The target was the lysozyme inhibitor LprI-like N-terminal domain-containing protein from Loktanella.

Target sequence: MRFFSICAVALSGATAASAQDLVYSDQATQSCLATVTGLDRLGCVGASAGACMVDTPGGDTTVGMGGCLDRERQFWDDALNEAYAALMVIYTESDAFAASEGMNLPVQSDALRDMQRAWIGYRDARCDFERAKWGGGTGGGPATIQCLMGLTAEQTFVLRDGMDGLQ

Starting binder sequence: MKDPKDMTIEELVDRFEEELERHGLNGPFGRLLVEVFAKRLARIDDPEERARALEDMLAMLDG

Structure prediction before any mutation:
Amino acid sequence: MRFFSICAVALSGATAASAQDLVYSDQATQSCLATVTGLDRLGCVGASAGACMVDTPGGDTTVGMGGCLDRERQFWDDALNEAYAALMVIYTESDAFAASEGMNLPVQSDALRDMQRAWIGYRDARCDFERAKWGGGTGGGPATIQCLMGLTAEQTFVLRDGMDGLQ
Amino acid sequence: MKDPKDMTIEELVDRFEEELERHGLNGPFGRLLVEVFAKRLARIDDPEERARALEDMLAMLDG
């Protein structure tokens, strides 16, 4: 039910005109990820936003940077939701099996949900702190979006790594 | 202090990077801004436009 509360960030820093003008594709990020594993995946984060900033007329302005970053943030948000849903299916089945066998084990689906709920709170607070470091500077909006993108990518890797031992 | 319109591209980028460090903003987004700034400057021949580009980037740091 509560996948992510990023809807409150509904492009208040990015205009509809900016979103209409973007030259964005997930390809740079996906191509990068195909060539690395482990911690090296972190180096791929921002690759599509960076390409968008280069390819988009006005992509090097504050509005253009915010728009490009928000598009890759959405990519990672979708990836996180997909990983969460897949892992939840696995854990719900495992929990049901444990219950059917009379096992007194930790409930994996509850732990996943509780961790993700806490992570959302942390993400929001951490990026509020990042925003605050920019004071009144116009870079604060894009900086917030970059922070959200980065943390969402990191959490996606946490959940995907949790899948690796189960597939 | 050198006038921005007399600076080379490298000097302008260095000037901006120094200000990011002074503000404690040289993290991942700050590094992205340096890359974006360098690319923007490469497309500008006019020293006055380059100086304005520096001012635009510096405005992102100050409130």
């Amino acid at each position: 039910m509560r996948f992510f509360s990023i809807c409150a960030v509904a492009l208040s820093g990015a205009t509809a005109a900016s979103a209409q003008d973007l030259v964005y594709s997930d390809q740079a990020t996906q191509s990068c990820l195909a060539t690395v594993t482990g911690l090296d995946r972190l180096g791929c984060v921002g690759a599509s936003a960076g390409a968008c900033m280069v390819d988009t007329p006005g992509g090097d302005t504050t509005v253009g940077m915010g728009g490009c970053l928000d598009r890759e943030r959405q990519f990672w948000d979708d990836a996180l939701n997909e990983a969460y849903a897949a892992l939840m299916v696995i854990y719900t089945e495992s929990d049901a099996f444990a219950a059917s066998e009379g096992m007194n084990l930790p409930v994996q689906s509850d732990a996943l949900r509780d961790m993700q709920r806490a992570w959302i709170g942390y993400r929001d607070a951490r990026c509020d702190f990042e925003r605050a470091k920019w004071g009144g500077g116009t870079g604060g909006g894009p900086a917030t979006i970059q922070c959200l993108m980065g943390l969402t990518a990191e959490q996606t890797f946490v959940l995907r790594d949790g899948m690796d031992g189960l597939q | 202090m050198k006038d921005p319109k007399d600076m080379t591209i490298e000097e302008l980028v260095d000037r901006f990077e120094e200000e990011l460090e002074r503000h404690g903003l040289n993290g991942p987004f700050g590094r992205l801004l340096v890359e974006v700034f360098a690319k923007r400057l490469a497309r500008i021949d006019d020293p006055e436009e380059r100086a304005r580009a520096l001012e635009d980037m510096l405005a992102m740091l100050d409130g």

All structures and binding changes described here were predicted by computation, not measured.

## Round 1: R40E+R43Y

R40E+R43Y gave a large predicted loss against the starting binder, which served as the reference. Binder R40 had packed against target D60, while R43 had no steady contact. The variant could not be placed confidently on the target. A glutamate beside D60 may have been repelled, although neither mutation was tested alone.

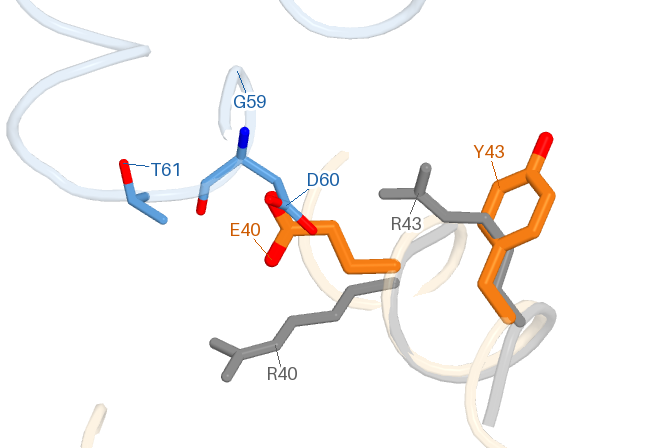
R40E+R43Y laid onto the reference pose near target G59, D60 and T61, with old side chains gray, new ones orange and target residues blue. These views use one predicted model apiece and draw its polar contacts as dashes; only those that persist from model to model count as bonds in the text.

## Round 2: F29Y+K39F

Computed binding fell sharply with F29Y+K39F. Binder F29, in helix 2, had nestled among target L69, W134, P142, A143 and Q146, and K39 had rested on target V54. With no reliable pose, the effect of a hydroxyl in that largely nonpolar pocket could not be separated from that of a ring at 39.

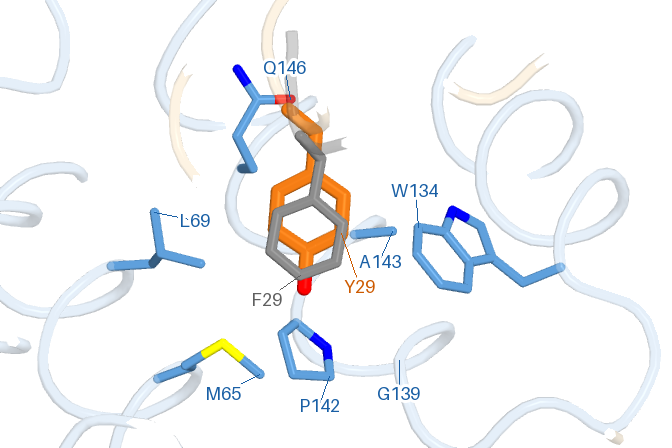
F29Y with target M65, L69, W134, G139, P142, A143 and Q146.

## Round 3: F29L

F29L was predicted to bind worse, and its placement was uncertain. Leucine is hydrophobic but smaller than phenylalanine and not flat, so the pocket beside target W134 and P142 probably needed more than a greasy side chain.

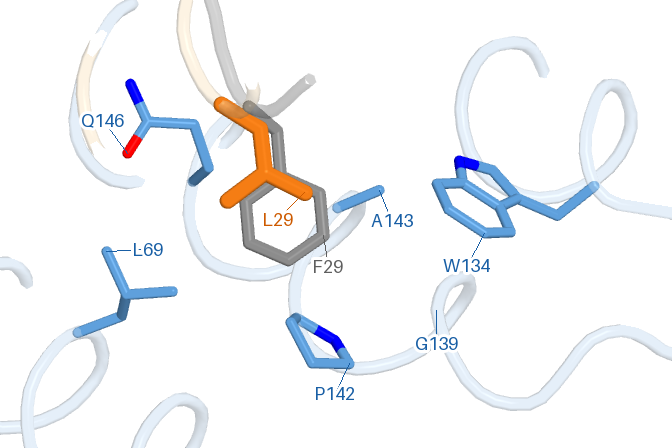
F29L with target L69, W134, G139, P142, A143 and Q146.

## Round 4: D62S

D62S left computed binding about the same and was not kept. In helix 3, the binder's aspartate had only grazed target G137, and serine likewise brushed G136 and G137. The charge apparently mattered little at this edge.

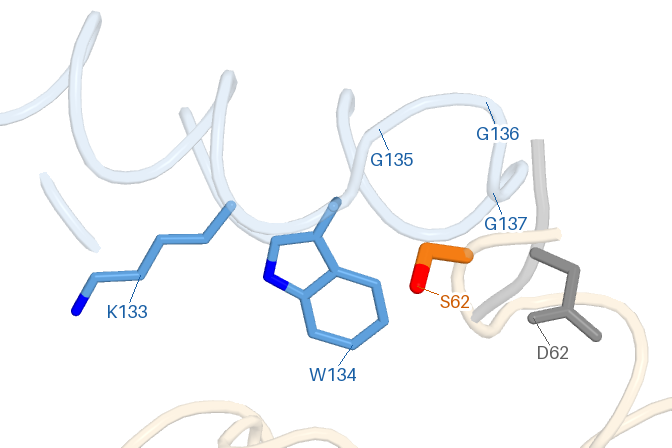
D62S near target K133, W134 and G135 to G137.

## Round 5: F29V+L33F+G63L

The calculation disfavored F29V+L33F+G63L and found no convincing pose. In the reference, binder L33 lay against target M65, and G63 skimmed target G136 and G137. Valine may have underfilled the F29 pocket, as leucine seemed to, but the other mutations could also have contributed.

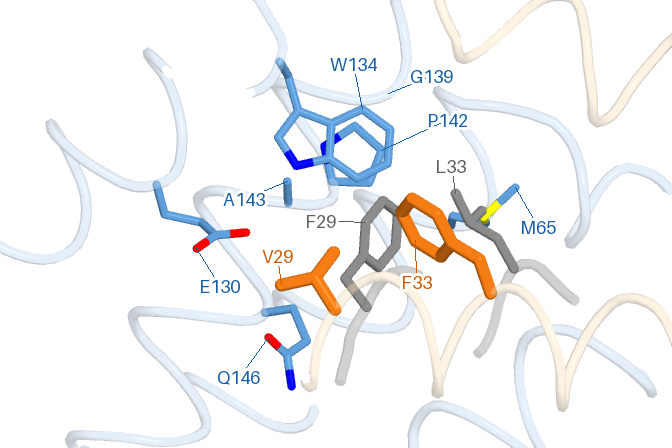
F29V and L33F among target M65, E130, W134, P142, A143 and Q146.

## Round 6: L25M+F29Y+R43I

A large predicted loss followed L25M+F29Y+R43I. Binder L25, in a loop, had packed against target K133 and W134, so two mutations altered residues touching that tryptophan. No dependable pose emerged. Tyrosine at 29 was shared with round 2, making it a suspect without isolating it.

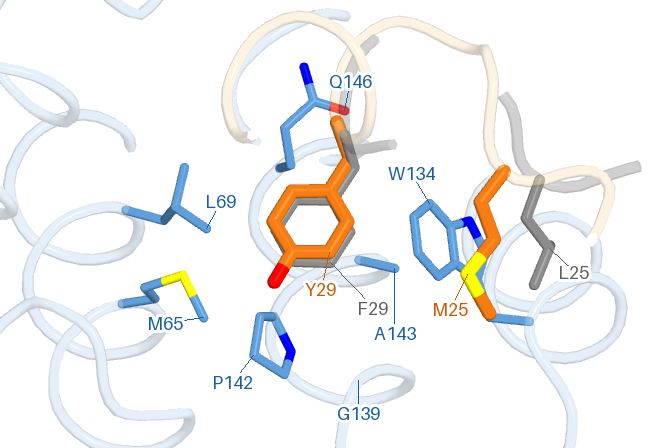
F29Y and L25M near target M65, L69, W134, P142, A143 and Q146.

## Round 7: M60L+D62E+G63N

M60L+D62E+G63N produced a large predicted gain and became the reference. Binder L60 gave up methionine's contact with target T62 but still packed on target M65 and G139, and it kept the backbone hydrogen bonds to T138 and G139. Binder N63 now rested against target G136, while E62 only skirted G136 to T138. Elsewhere, binder R40 gained a hydrogen bond to the backbone of target T56.

The binder's C-terminal end may have fitted this glycine-rich stretch more closely, but no single mutation could be credited.

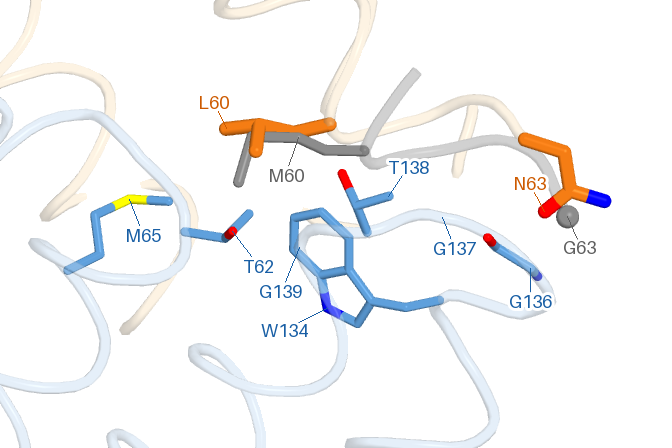
M60L and G63N with target T62, M65, W134 and G136 to G139.

## Round 8: L32M+L33M+A53L

Computed binding went up with L32M+L33M+A53L, and all three were carried forward. Binder L32 had made only glancing contacts, whereas M32 packed against target G46, M53 and L69. Binder M33 kept target M65 and reached W134 as well. In helix 3, binder L53 met target D60, which alanine had not steadily touched. Binder F29 also picked up target M65, while V36 lost target G50.

Long, flexible methionines plausibly followed this nonpolar surface better than branched leucines, although L53 may have shared in the gain.

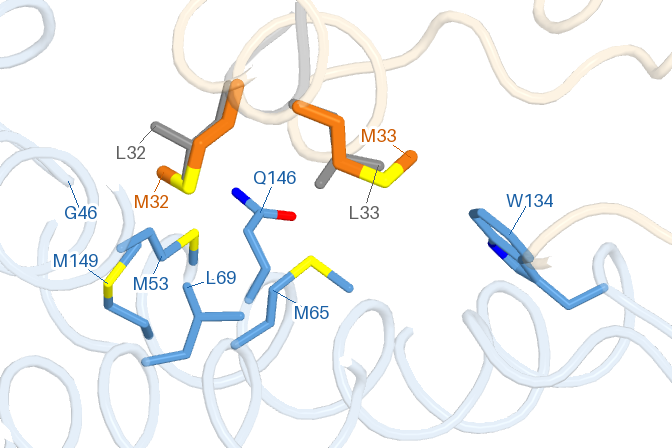
L32M and L33M with target G46, M53, M65, L69, W134, Q146 and M149.

## Round 9: H23R+L61M

H23R+L61M was favored by the calculation and became the reference. Binder position 23, in helix 1, had no steady target contact before or after, and M61 packed against target W134 just as leucine had. Methionine often sits well on aromatic rings, but the contacts did not explain the gain.

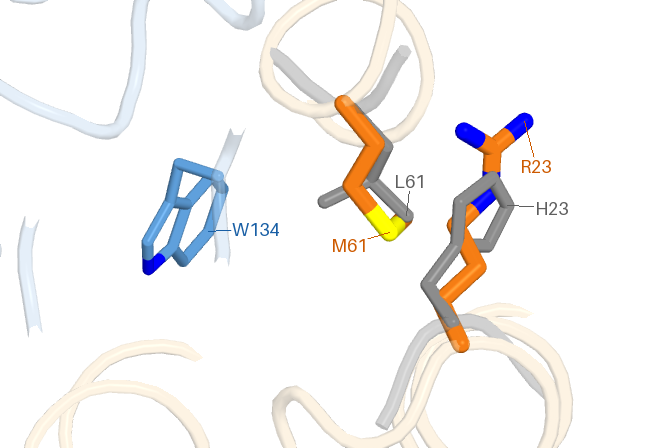
L61M and H23R, shown with target W134.

## Round 10: R40H+M61E+E62Y

R40H+M61E+E62Y was predicted to bind far worse, and no trustworthy pose was found. In the reference, binder R40 formed a salt bridge with target D60 and hydrogen bonds to the backbone of target M53, V54 and T56. Histidine is shorter and mostly neutral, so it was unlikely to sustain that network. M61E also put a charge where methionine had covered target W134, while E62Y altered a peripheral position. The loss could have had several causes.

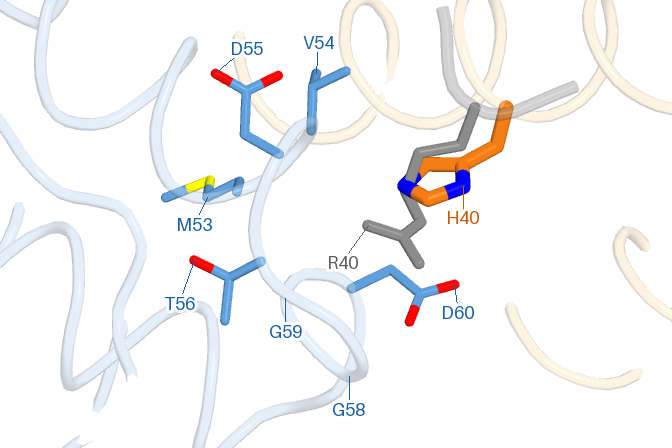
R40H near target M53 to T56 and G58 to D60.

## Round 11: L53K

L53K brought a predicted gain and joined the reference. The binder's leucine had simply leaned against target D60, whereas lysine formed a salt bridge with it. As the only mutation, it gave good grounds to infer that a positive charge suited this acidic spot better than a hydrocarbon.

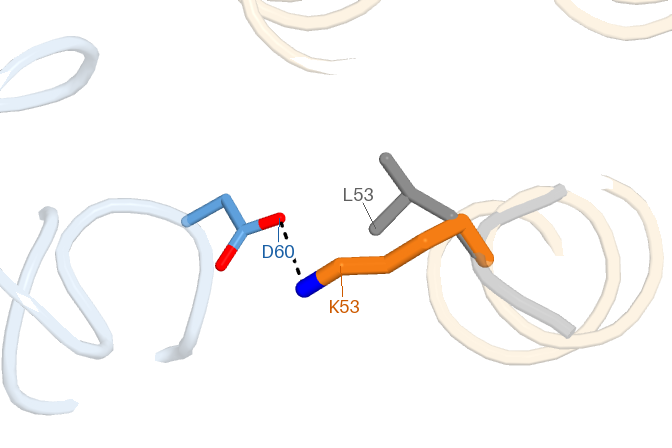
L53K beside target D60.

## Round 12: P28Y+F29W+M33Y

Computed binding dropped steeply with P28Y+F29W+M33Y. Binder P28 had grazed target Q146, and Y28 made no steady contact. Binder W29 kept Q146 but lost target M65, L69, W134, P142 and A143, lying against M149 and G150 instead. Binder Y33 retained M65 and W134 and added a hydrogen bond to Q146.

The enlarged rings may have crowded each other, leaving tryptophan outside the pocket. The new hydrogen bond did not rescue the combination.

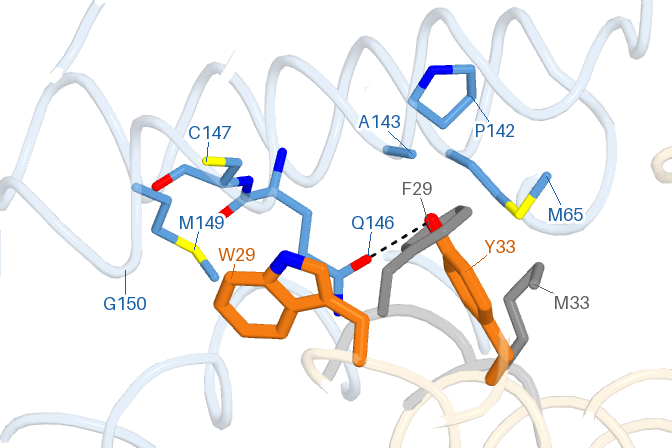
F29W and M33Y with target M65, P142, A143, Q146, C147, M149 and G150.

## Round 13: L25V+R43T

L25V+R43T was disfavored by the calculation. Binder V25 still packed against target K133 and W134. Binder R43, though free of steady contacts in the starting design, by now made a salt bridge with target D55 and a hydrogen bond to the V54 backbone. Short, neutral threonine made neither. This was the likelier cause, although the smaller valine could have added to it.

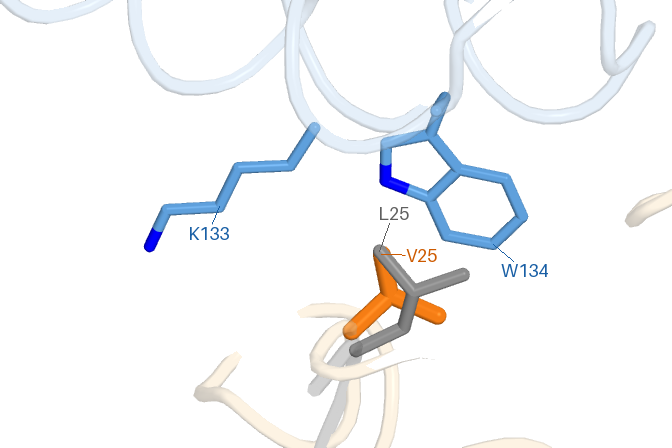
L25V beside target K133 and W134.

## Round 14: F29R

F29R alone caused a large predicted loss and left the binder without a credible pose. Phenylalanine had been enclosed by target M65, L69, W134, P142, A143 and Q146. Burying a charge among these uncharged side chains would be costly, which probably explained the result.

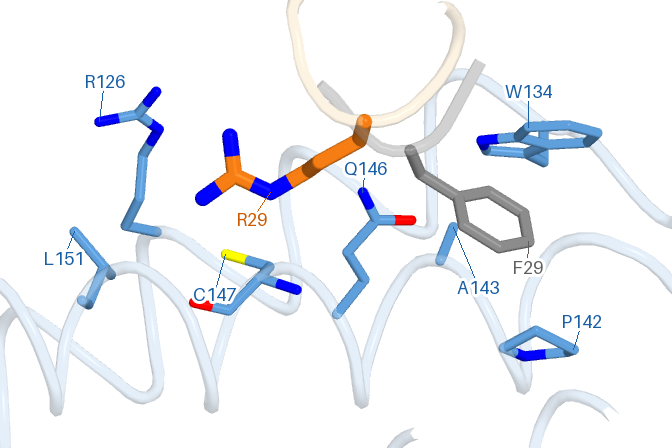
F29R near target R126, W134, P142, A143, Q146, C147 and L151.

## Round 15: L25W

With L25W, computed binding went down. Binder W25 kept the packing on target K133 and W134 and added a hydrogen bond to the K133 backbone, but binder M61 lost its contact with W134. The bulky ring may have displaced that neighbor, costing more than the new bond returned.

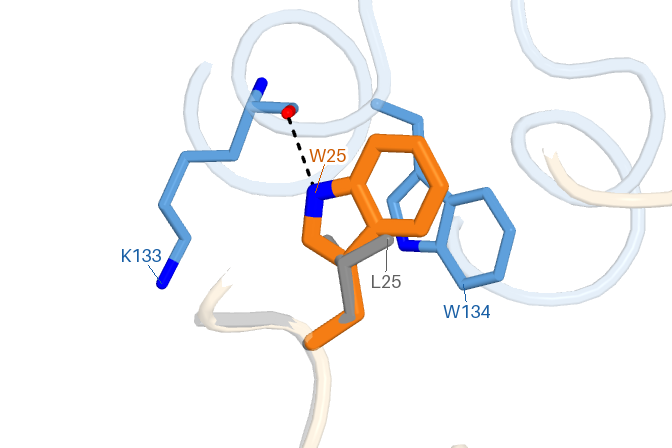
L25W against target K133 and W134.

## Round 16: F29Y

F29Y, this time on its own, was predicted to bind worse. Tyrosine touched the same target residues as phenylalanine, so the contacts offered no explanation. Its hydroxyl may have been partly buried without a hydrogen-bond partner, which would also fit rounds 2 and 6.

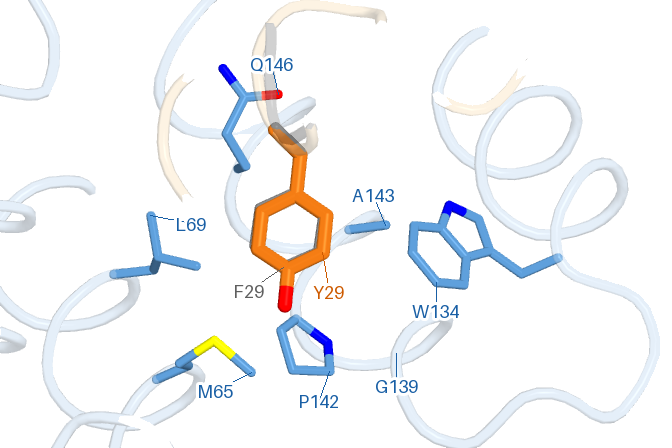
F29Y with target M65, L69, W134, G139, P142, A143 and Q146.

## What the predictions favored

The best design came from round 11 and carried H23R+L32M+L33M+A53K+M60L+L61M+D62E+G63N. It had a confidently modelled interface and was predicted to bind far better than the starting binder.

Its sequence: MKDPKDMTIEELVDRFEEELERRGLNGPFGRMMVEVFAKRLARIDDPEERARKLEDMLALMEN

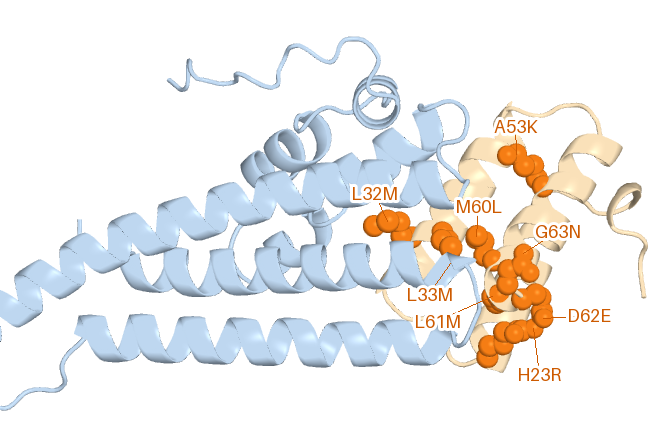
The final complex, with the target pale blue, the binder pale orange and side chains that differ from the start as orange spheres.

The predictions favored a hydrophobic center built on binder F29, in the pocket lined by target M65, L69, W134, P142, A143 and Q146. Around it, binder L25, M33 and M61 covered target W134, while M32 and V36 covered target M53. Binder L60 lay on target M65 and G139, with its backbone hydrogen-bonded to T138 and G139. Medium-sized nonpolar side chains suited these positions, though the methionines and L60 were only introduced in combinations.

On the acidic flank, the predictions favored long, positive side chains: binder R40 and K53 at target D60, and R43 at target D55. Both arginines also bonded to the target backbone, and binder K39 packed against target V54.

The calculation argued against replacing F29, whether with something smaller, more polar or charged, and against a tryptophan at binder position 25. Variants that enlarged positions 28, 29 and 33 together, removed either interface arginine or put a charge at 61 were also disfavored, although always with several mutations at once.